Changing a nanobody against V-type ATP synthase subunit F

The target was V-type ATP synthase subunit F from Chloroflexota: MARITVITTSDLAPGFRLTGARVLVADDAARAERLLRQELEEGRPGIIALLEPFYHALPEDLLHRIQTEYEPLVMPLPDGLPGRGQIARRQRLAEMMRRVIGYSLTFRGEEA

The starting nanobody, numbered sequentially along its chain, was: EVQLVESGGGLVQAGGSLRLSCVASGIILSDSILAWYRQPPGNERDWVATIMDDITLYADSVKGRFTVSRDNAKNTLYLQMNSLEPEDTATYYCWDIFDEIWGQGTLVTVSS

Computed backbone of the complex, before any changes:
Amino acid sequence: MARITVITTSDLAPGFRLTGARVLVADDAARAERLLRQELEEGRPGIIALLEPFYHALPEDLLHRIQTEYEPLVMPLPDGLPGRGQIARRQRLAEMMRRVIGYSLTFRGEEA
Amino acid sequence: EVQLVESGGGLVQAGGSLRLSCVASGIILSDSILAWYRQPPGNERDWVATIMDDITLYADSVKGRFTVSRDNAKNTLYLQMNSLEPEDTATYYCWDIFDEIWGQGTLVTVSS
């Protein structure tokens, strides 16, 4: 019943698919906002994880809505450890995936 | 050169078991995030299982029947498949997300 959805960029999407989460791809804030609004209209229980830069770019009215309406719960997804180069990028992706897995374990425990 | 080589496929009767192997060269599997995918005849590749550190994740269709594991000393990824059904018939691939490398696949045919 409860669903974990990740709204992320195209370069990060393959990693989040490996967590078993539903993945929606947005490469800019405007598309991320449109996808989020569509998901909120659907109104399914669960979590929508939204990349933190996209979360902070949301219009004030939408931010107020998601912070006061808890179905689905919309959470910012921090982009992981700070760093430079390819090794830091891999660690960043792995940490973000671990966060999504943590959300899934919370909800799947109720559903399994 | 990075290579992934799957093996262990074959013909098995429904209810049977197989263990697939994926041997890696040119990378250290313990430093990566690995997945099994399968492609049924005439269909697209479907996610089956992921292993990340000591975390394992499974598609709902295989949960409880399949087990993914890794032998770091042999640099090998495994997929133990039990209680096989005809719907499990597919070419099985291993995938390394960080190097974006697929193996060539190993065919599993489950007969009734």

All structures and binding outcomes here came from prediction, and none was measured.

Round 1 made the change F98L in the nanobody's CDR3. The variant's predicted grip was far looser than that of the parent, meaning the best design so far, here the starting one. F98 had rested against the target's R90, whereas the variant could not be placed reliably on the target. Leucine is also hydrophobic, but it lacks a flat aromatic face, which may be what suited the arginine.

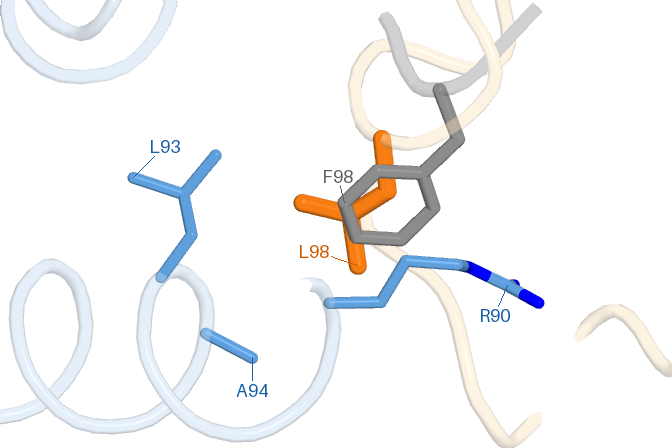
F98L is shown near target R90, L93 and A94, with the old side chain gray, the new one orange and target residues blue. Dashes in these pictures mark polar contacts in a single prediction; the description keeps to bonds found in a majority of the models.

Round 2 tried L57E in CDR2, and scoring suggested much poorer binding. L57 had touched the target's T19 and I101, and no dependable complex emerged with glutamate. A charge beside an isoleucine gives up water without gaining a partner, a likely cost here.

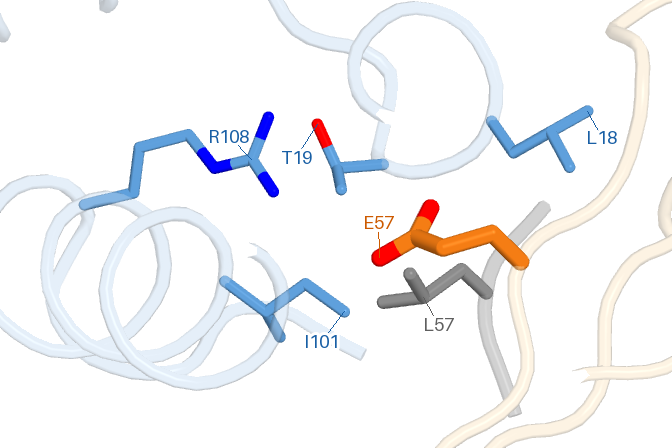
L57E is shown with target L18, T19, I101 and R108.

Round 3 combined I28T/L34I in CDR1 with F98L. Next to the parent, this variant was predicted to bind far worse. Neither I28 nor L34 had held a steady target contact, and the new binding mode was uncertain. The loss of the ring beside target R90 had already been costly alone and could account for the result.

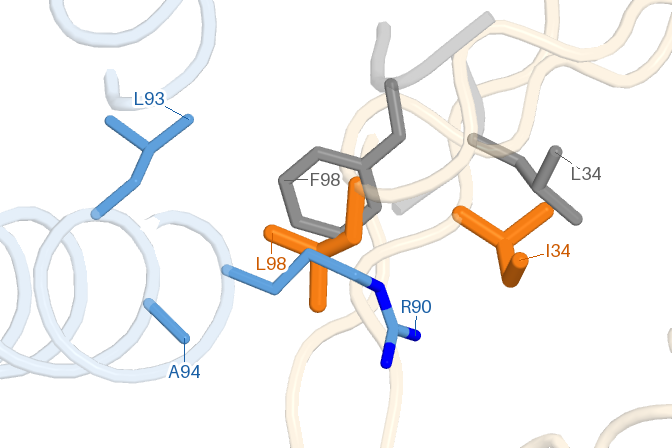
F98L and L34I are shown with target R90, L93 and A94.

Round 4 tested I33T in CDR1, and the modelled grip was far looser than before. I33 had lain against A94 and M97 on a target helix, but the variant found no convincing position. Threonine keeps isoleucine's branching while being smaller and polar, so this patch probably needed a fuller hydrocarbon side chain.

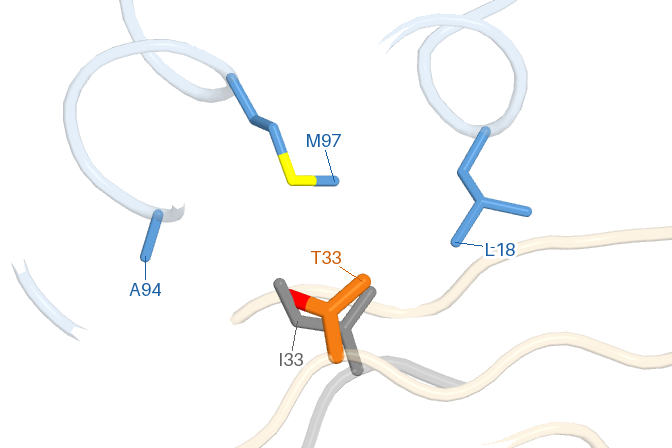
I33T is shown with target L18, A94 and M97.

Round 5 paired F98H/D99Q in CDR3, and scoring suggested poorer binding. Both original residues had engaged the target's R90, F98 through packing and D99 through a salt bridge. Histidine offered a smaller, more polar ring and glutamine removed the negative charge. With the complex unresolved, either could have been responsible.

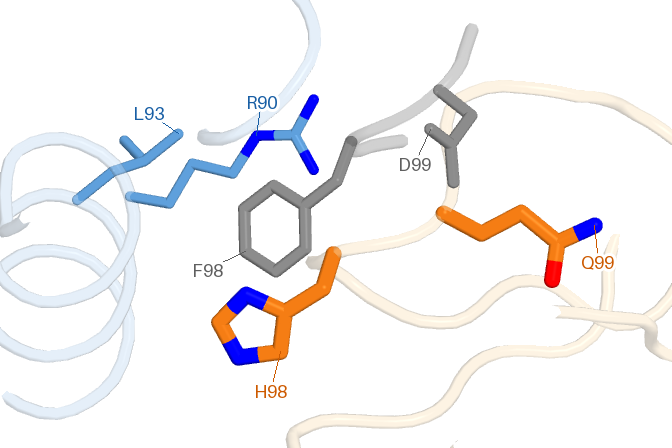
F98H and D99Q are shown with target R90 and L93.

Round 6 introduced T50M in CDR2. Compared with the parent, it was expected to bind worse. T50 had both touched the target's L18 and hydrogen-bonded to its backbone, while methionine kept only the packing. Elsewhere, nanobody D31, K63 and F98 gained contacts with target R90, E110 and L93, respectively. However, nanobody W47 left target G20, I97 left L18, and D99 lost its salt bridge to R90. The threonine hydroxyl probably helped hold the interface in register.

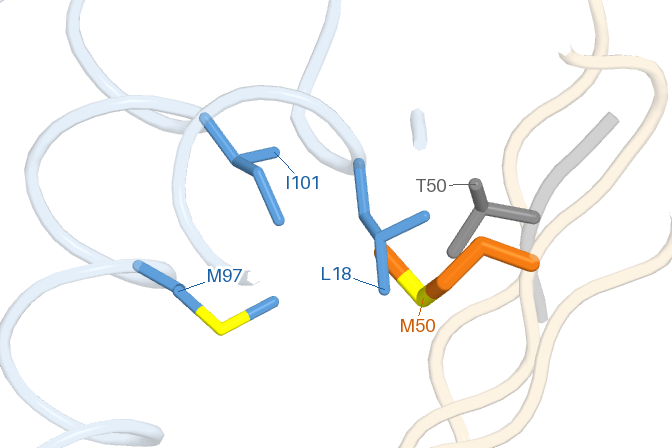
T50M is shown with target L18, M97 and I101.

Round 7 made L57F/Y58G in CDR2, and the predicted grip was looser. L57 had met the target's T19 and I101, while Y58 had no lasting contact. The variant's placement was unreliable. Phenylalanine may have been too bulky, or glycine may have made the nanobody's backbone too flexible.

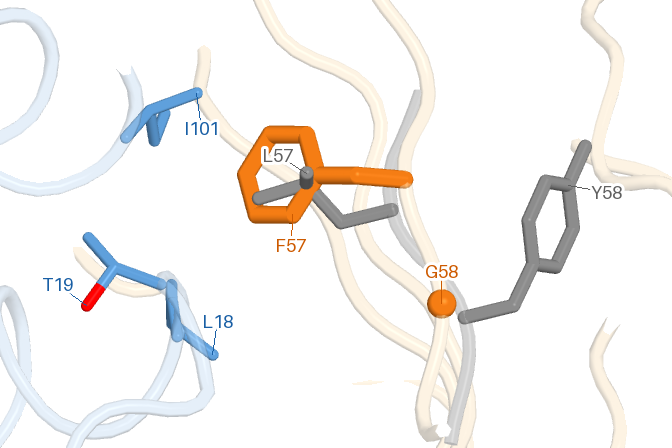
L57F and Y58G are shown with target L18, T19 and I101.

Round 8 tried T50E/Y58P, and scoring pointed to much poorer binding. No trustworthy complex formed in the model. Glutamate replaced the hydroxyl that had bonded to the backbone of target L18 and brought a charge toward that leucine. Proline could also have distorted CDR2, so the blame could not be divided.

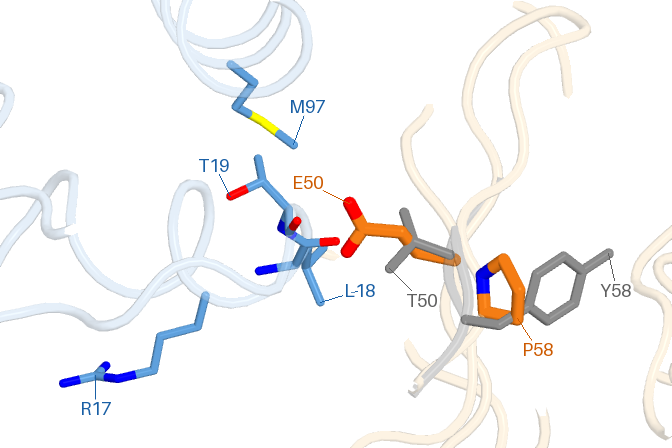
T50E and Y58P, laid onto the parent's pose, are shown with target R17, L18, T19 and M97.

Round 9 combined A35L in CDR1 with Y58D. Against the parent, the variant was computed to bind far worse. The small A35 had sat directly against target L18, and the variant had no well-defined docking position. Leucine plausibly filled space that L18 needed, although losing the tyrosine may have contributed.

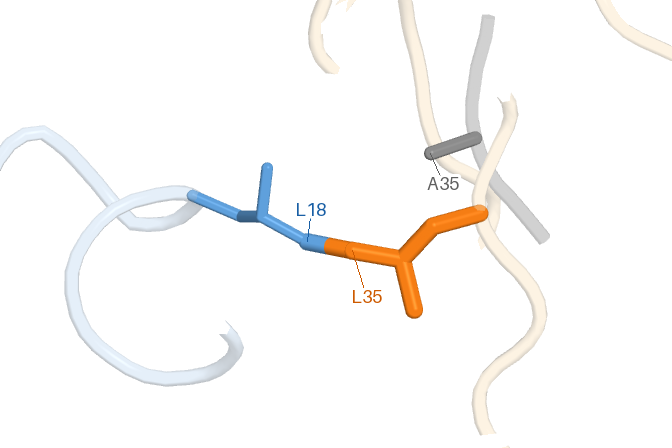
A35L is shown with target L18.

Round 10 tested A35M/I55T/D99N, one change in each CDR, and the expected grip was far looser. The original residues had contacted the target's L18, I101 and R90, respectively, and the new arrangement was left in doubt. Crowding at position 35, added polarity at 55 and the lost charge at 99 were all possible causes.

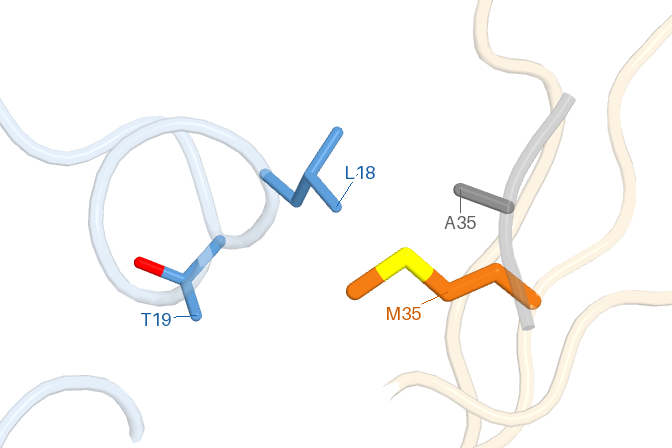
A35M is shown with target L18 and T19.

Round 11 tried L57V, and scoring suggested better binding. Valine kept the contact with target I101 but gave up T19, and nanobody I97 lost touch with target P14. These losses did not explain the gain. Taken with the glutamate and phenylalanine variants, the result hinted that position 57 suited a compact hydrophobic residue. L57V was carried forward in the new parent.

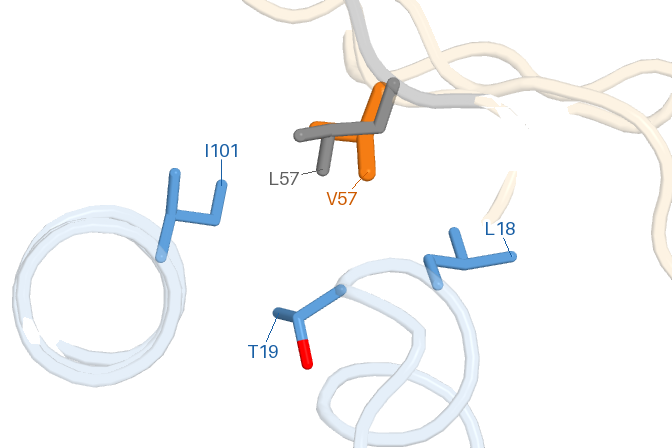
L57V is shown with target L18, T19 and I101.

Round 12 made T56I in CDR2 and F98L/E100Q in CDR3. Beside the new parent, the variant was predicted to bind far worse. T56 had only grazed target A112, and E100 had no regular partner. The model could not settle on a complex, and removing the ring next to target R90 was again the likeliest cause.

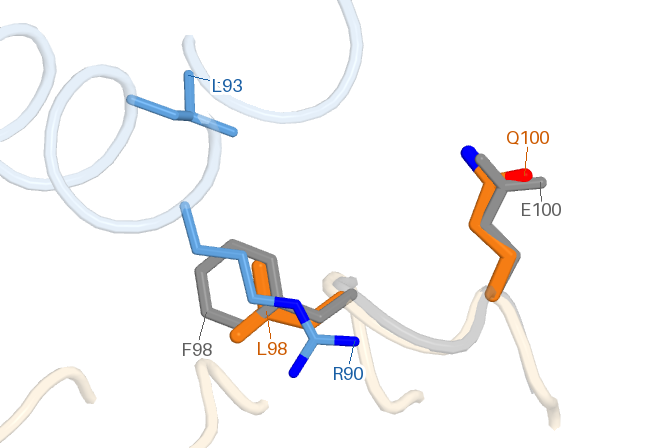
F98L and E100Q, laid onto the parent's pose, are shown with target R90 and L93.

Round 13 paired I33W/D53Q, and the modelled grip was much looser. I33 had contacted target A94 and M97, while D53 in CDR2 had formed a salt bridge with target R98. The variant lacked a credible binding position. Tryptophan may have crowded the helix, and neutral glutamine could not replace the ionic pairing.

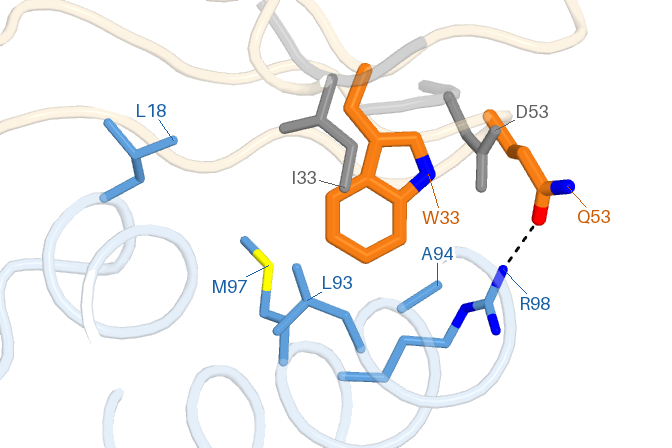
I33W and D53Q are shown with target L18, L93, A94, M97 and R98.

Round 14 combined M52I/I97V/E100K, and scoring indicated far poorer binding. M52 in CDR2 had stretched along target A94, M97 and R98, and I97 in CDR3 had touched target L18. The resulting complex was uncertain. Both replacements had less reach, and lysine reversed a charge on the loop facing target R90, but no change was isolated.

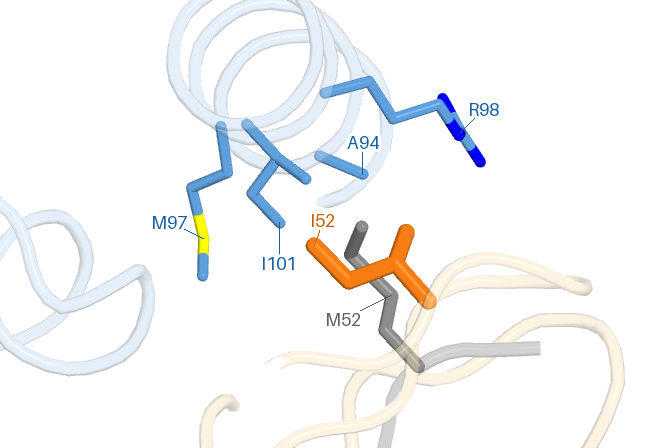
M52I is shown with target A94, M97, R98 and I101.

Round 15 tested I33L/I97L/F98W. Relative to the parent, this variant was predicted to bind better. Nanobody L33 kept target M97 but lost A94. Where I97 had touched only target L18, L97 also reached P14 and G15. W98 still lay against target R90, added a backbone hydrogen bond with it, and extended to L93. The broader CDR3 contact was a plausible source of the gain, though no single change could be credited. All three passed into the new parent.

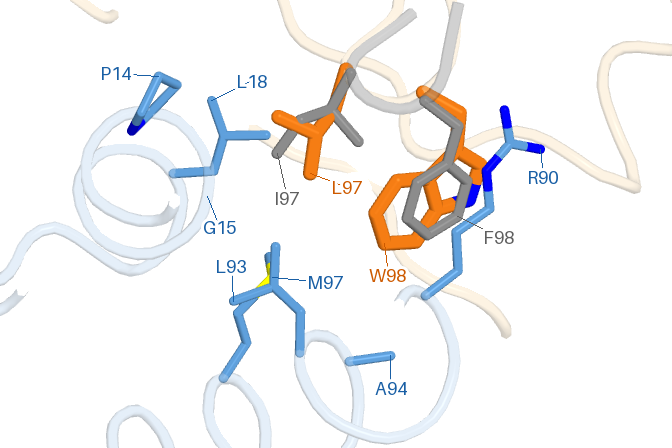
I97L and F98W are shown with target P14, G15, L18, R90, L93, A94 and M97.

Round 16 tried A35N/W95M/L97G, and the computed grip was far looser. All three original residues had touched target L18, with L97 also covering P14 and G15. The variant could not be docked with any certainty. Adding a polar group while removing a ring and an entire side chain probably dismantled the hydrophobic pocket around L18.

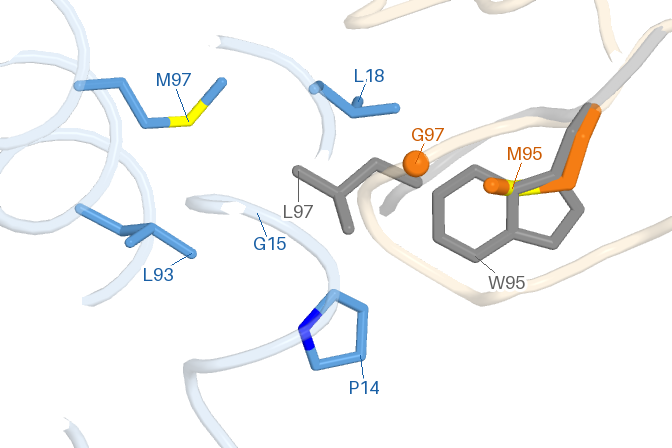
L97G and W95M, laid onto the parent's pose, are shown with target P14, G15, L18, L93 and M97.

Round 17 made L33M/I55F/W98F, and scoring suggested much poorer binding. Nanobody M33 kept target M97 and added L18, T19 and I101, while F55 reached beyond I101 to L105 and A112. F98 touched target R90, L93 and A94 but lacked the backbone hydrogen bond. Neighbors shifted too: nanobody V57 traded target I101 for L105, W47 left G20, and L97 left P14. The larger residues at 33 and 55 may have displaced the nanobody, a reminder that extra contacts need not mean a better fit.

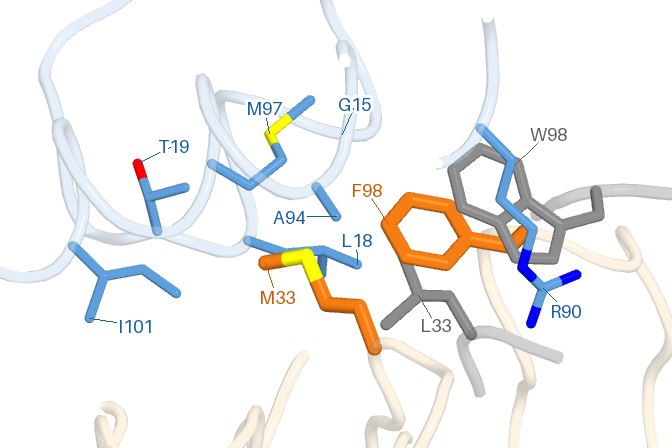
W98F and L33M are shown with target G15, L18, T19, R90, A94, M97 and I101.

Round 18 paired S30E/L33I in CDR1. Next to the parent, the variant was expected to bind better. Position 30 had no steady target contact before or after, and the restored I33 touched target M97 just as leucine had, so the contacts left the gain unexplained. Both changes were kept.

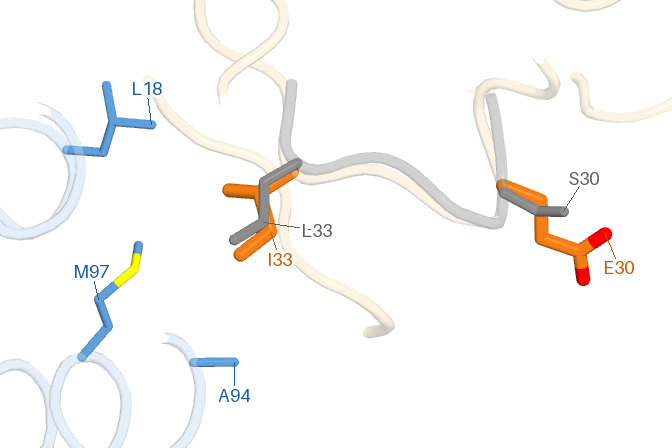
L33I and S30E are shown with target L18, A94 and M97.

That variant was the best overall, differing from the start by S30E/L57V/I97L/F98W. It was predicted to bind far better than the starting nanobody, with moderate confidence in the modelled interface. Its sequence was: EVQLVESGGGLVQAGGSLRLSCVASGIILEDSILAWYRQPPGNERDWVATIMDDITVYADSVKGRFTVSRDNAKNTLYLQMNSLEPEDTATYYCWDLWDEIWGQGTLVTVSS

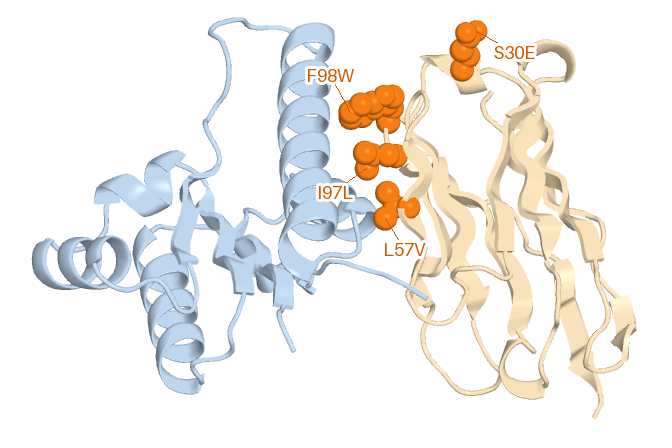
The whole final complex is shown with the target pale blue, the nanobody pale orange and the side chains that differ from the start as orange spheres.

For this target, the predictions favored a close hydrophobic pocket around its L18, built from the nanobody's small A35, aromatic Y37, W47 and W95, and aliphatic L97, with T50 hydrogen-bonding to the target backbone. Against the target's M97 and I101, they favored moderately sized nonpolar residues: I33, M52, I55 and a compact V57. Beside target R90 and L93, they favored a large aromatic side chain at nanobody position 98, tryptophan in the best design. Nanobody D53 and D60 supplied acidic partners for target R98 and R108, whereas the starting salt bridge from D99 was absent from the best model.

The predictions argued most directly against leucine at nanobody position 98, a charge at 57, a small polar residue at 33 and loss of the T50 hydroxyl. Added bulk at 33, 35 or 55 and a stripped-down pocket around target L18 also looked unfavorable, though those changes were only tested in combination.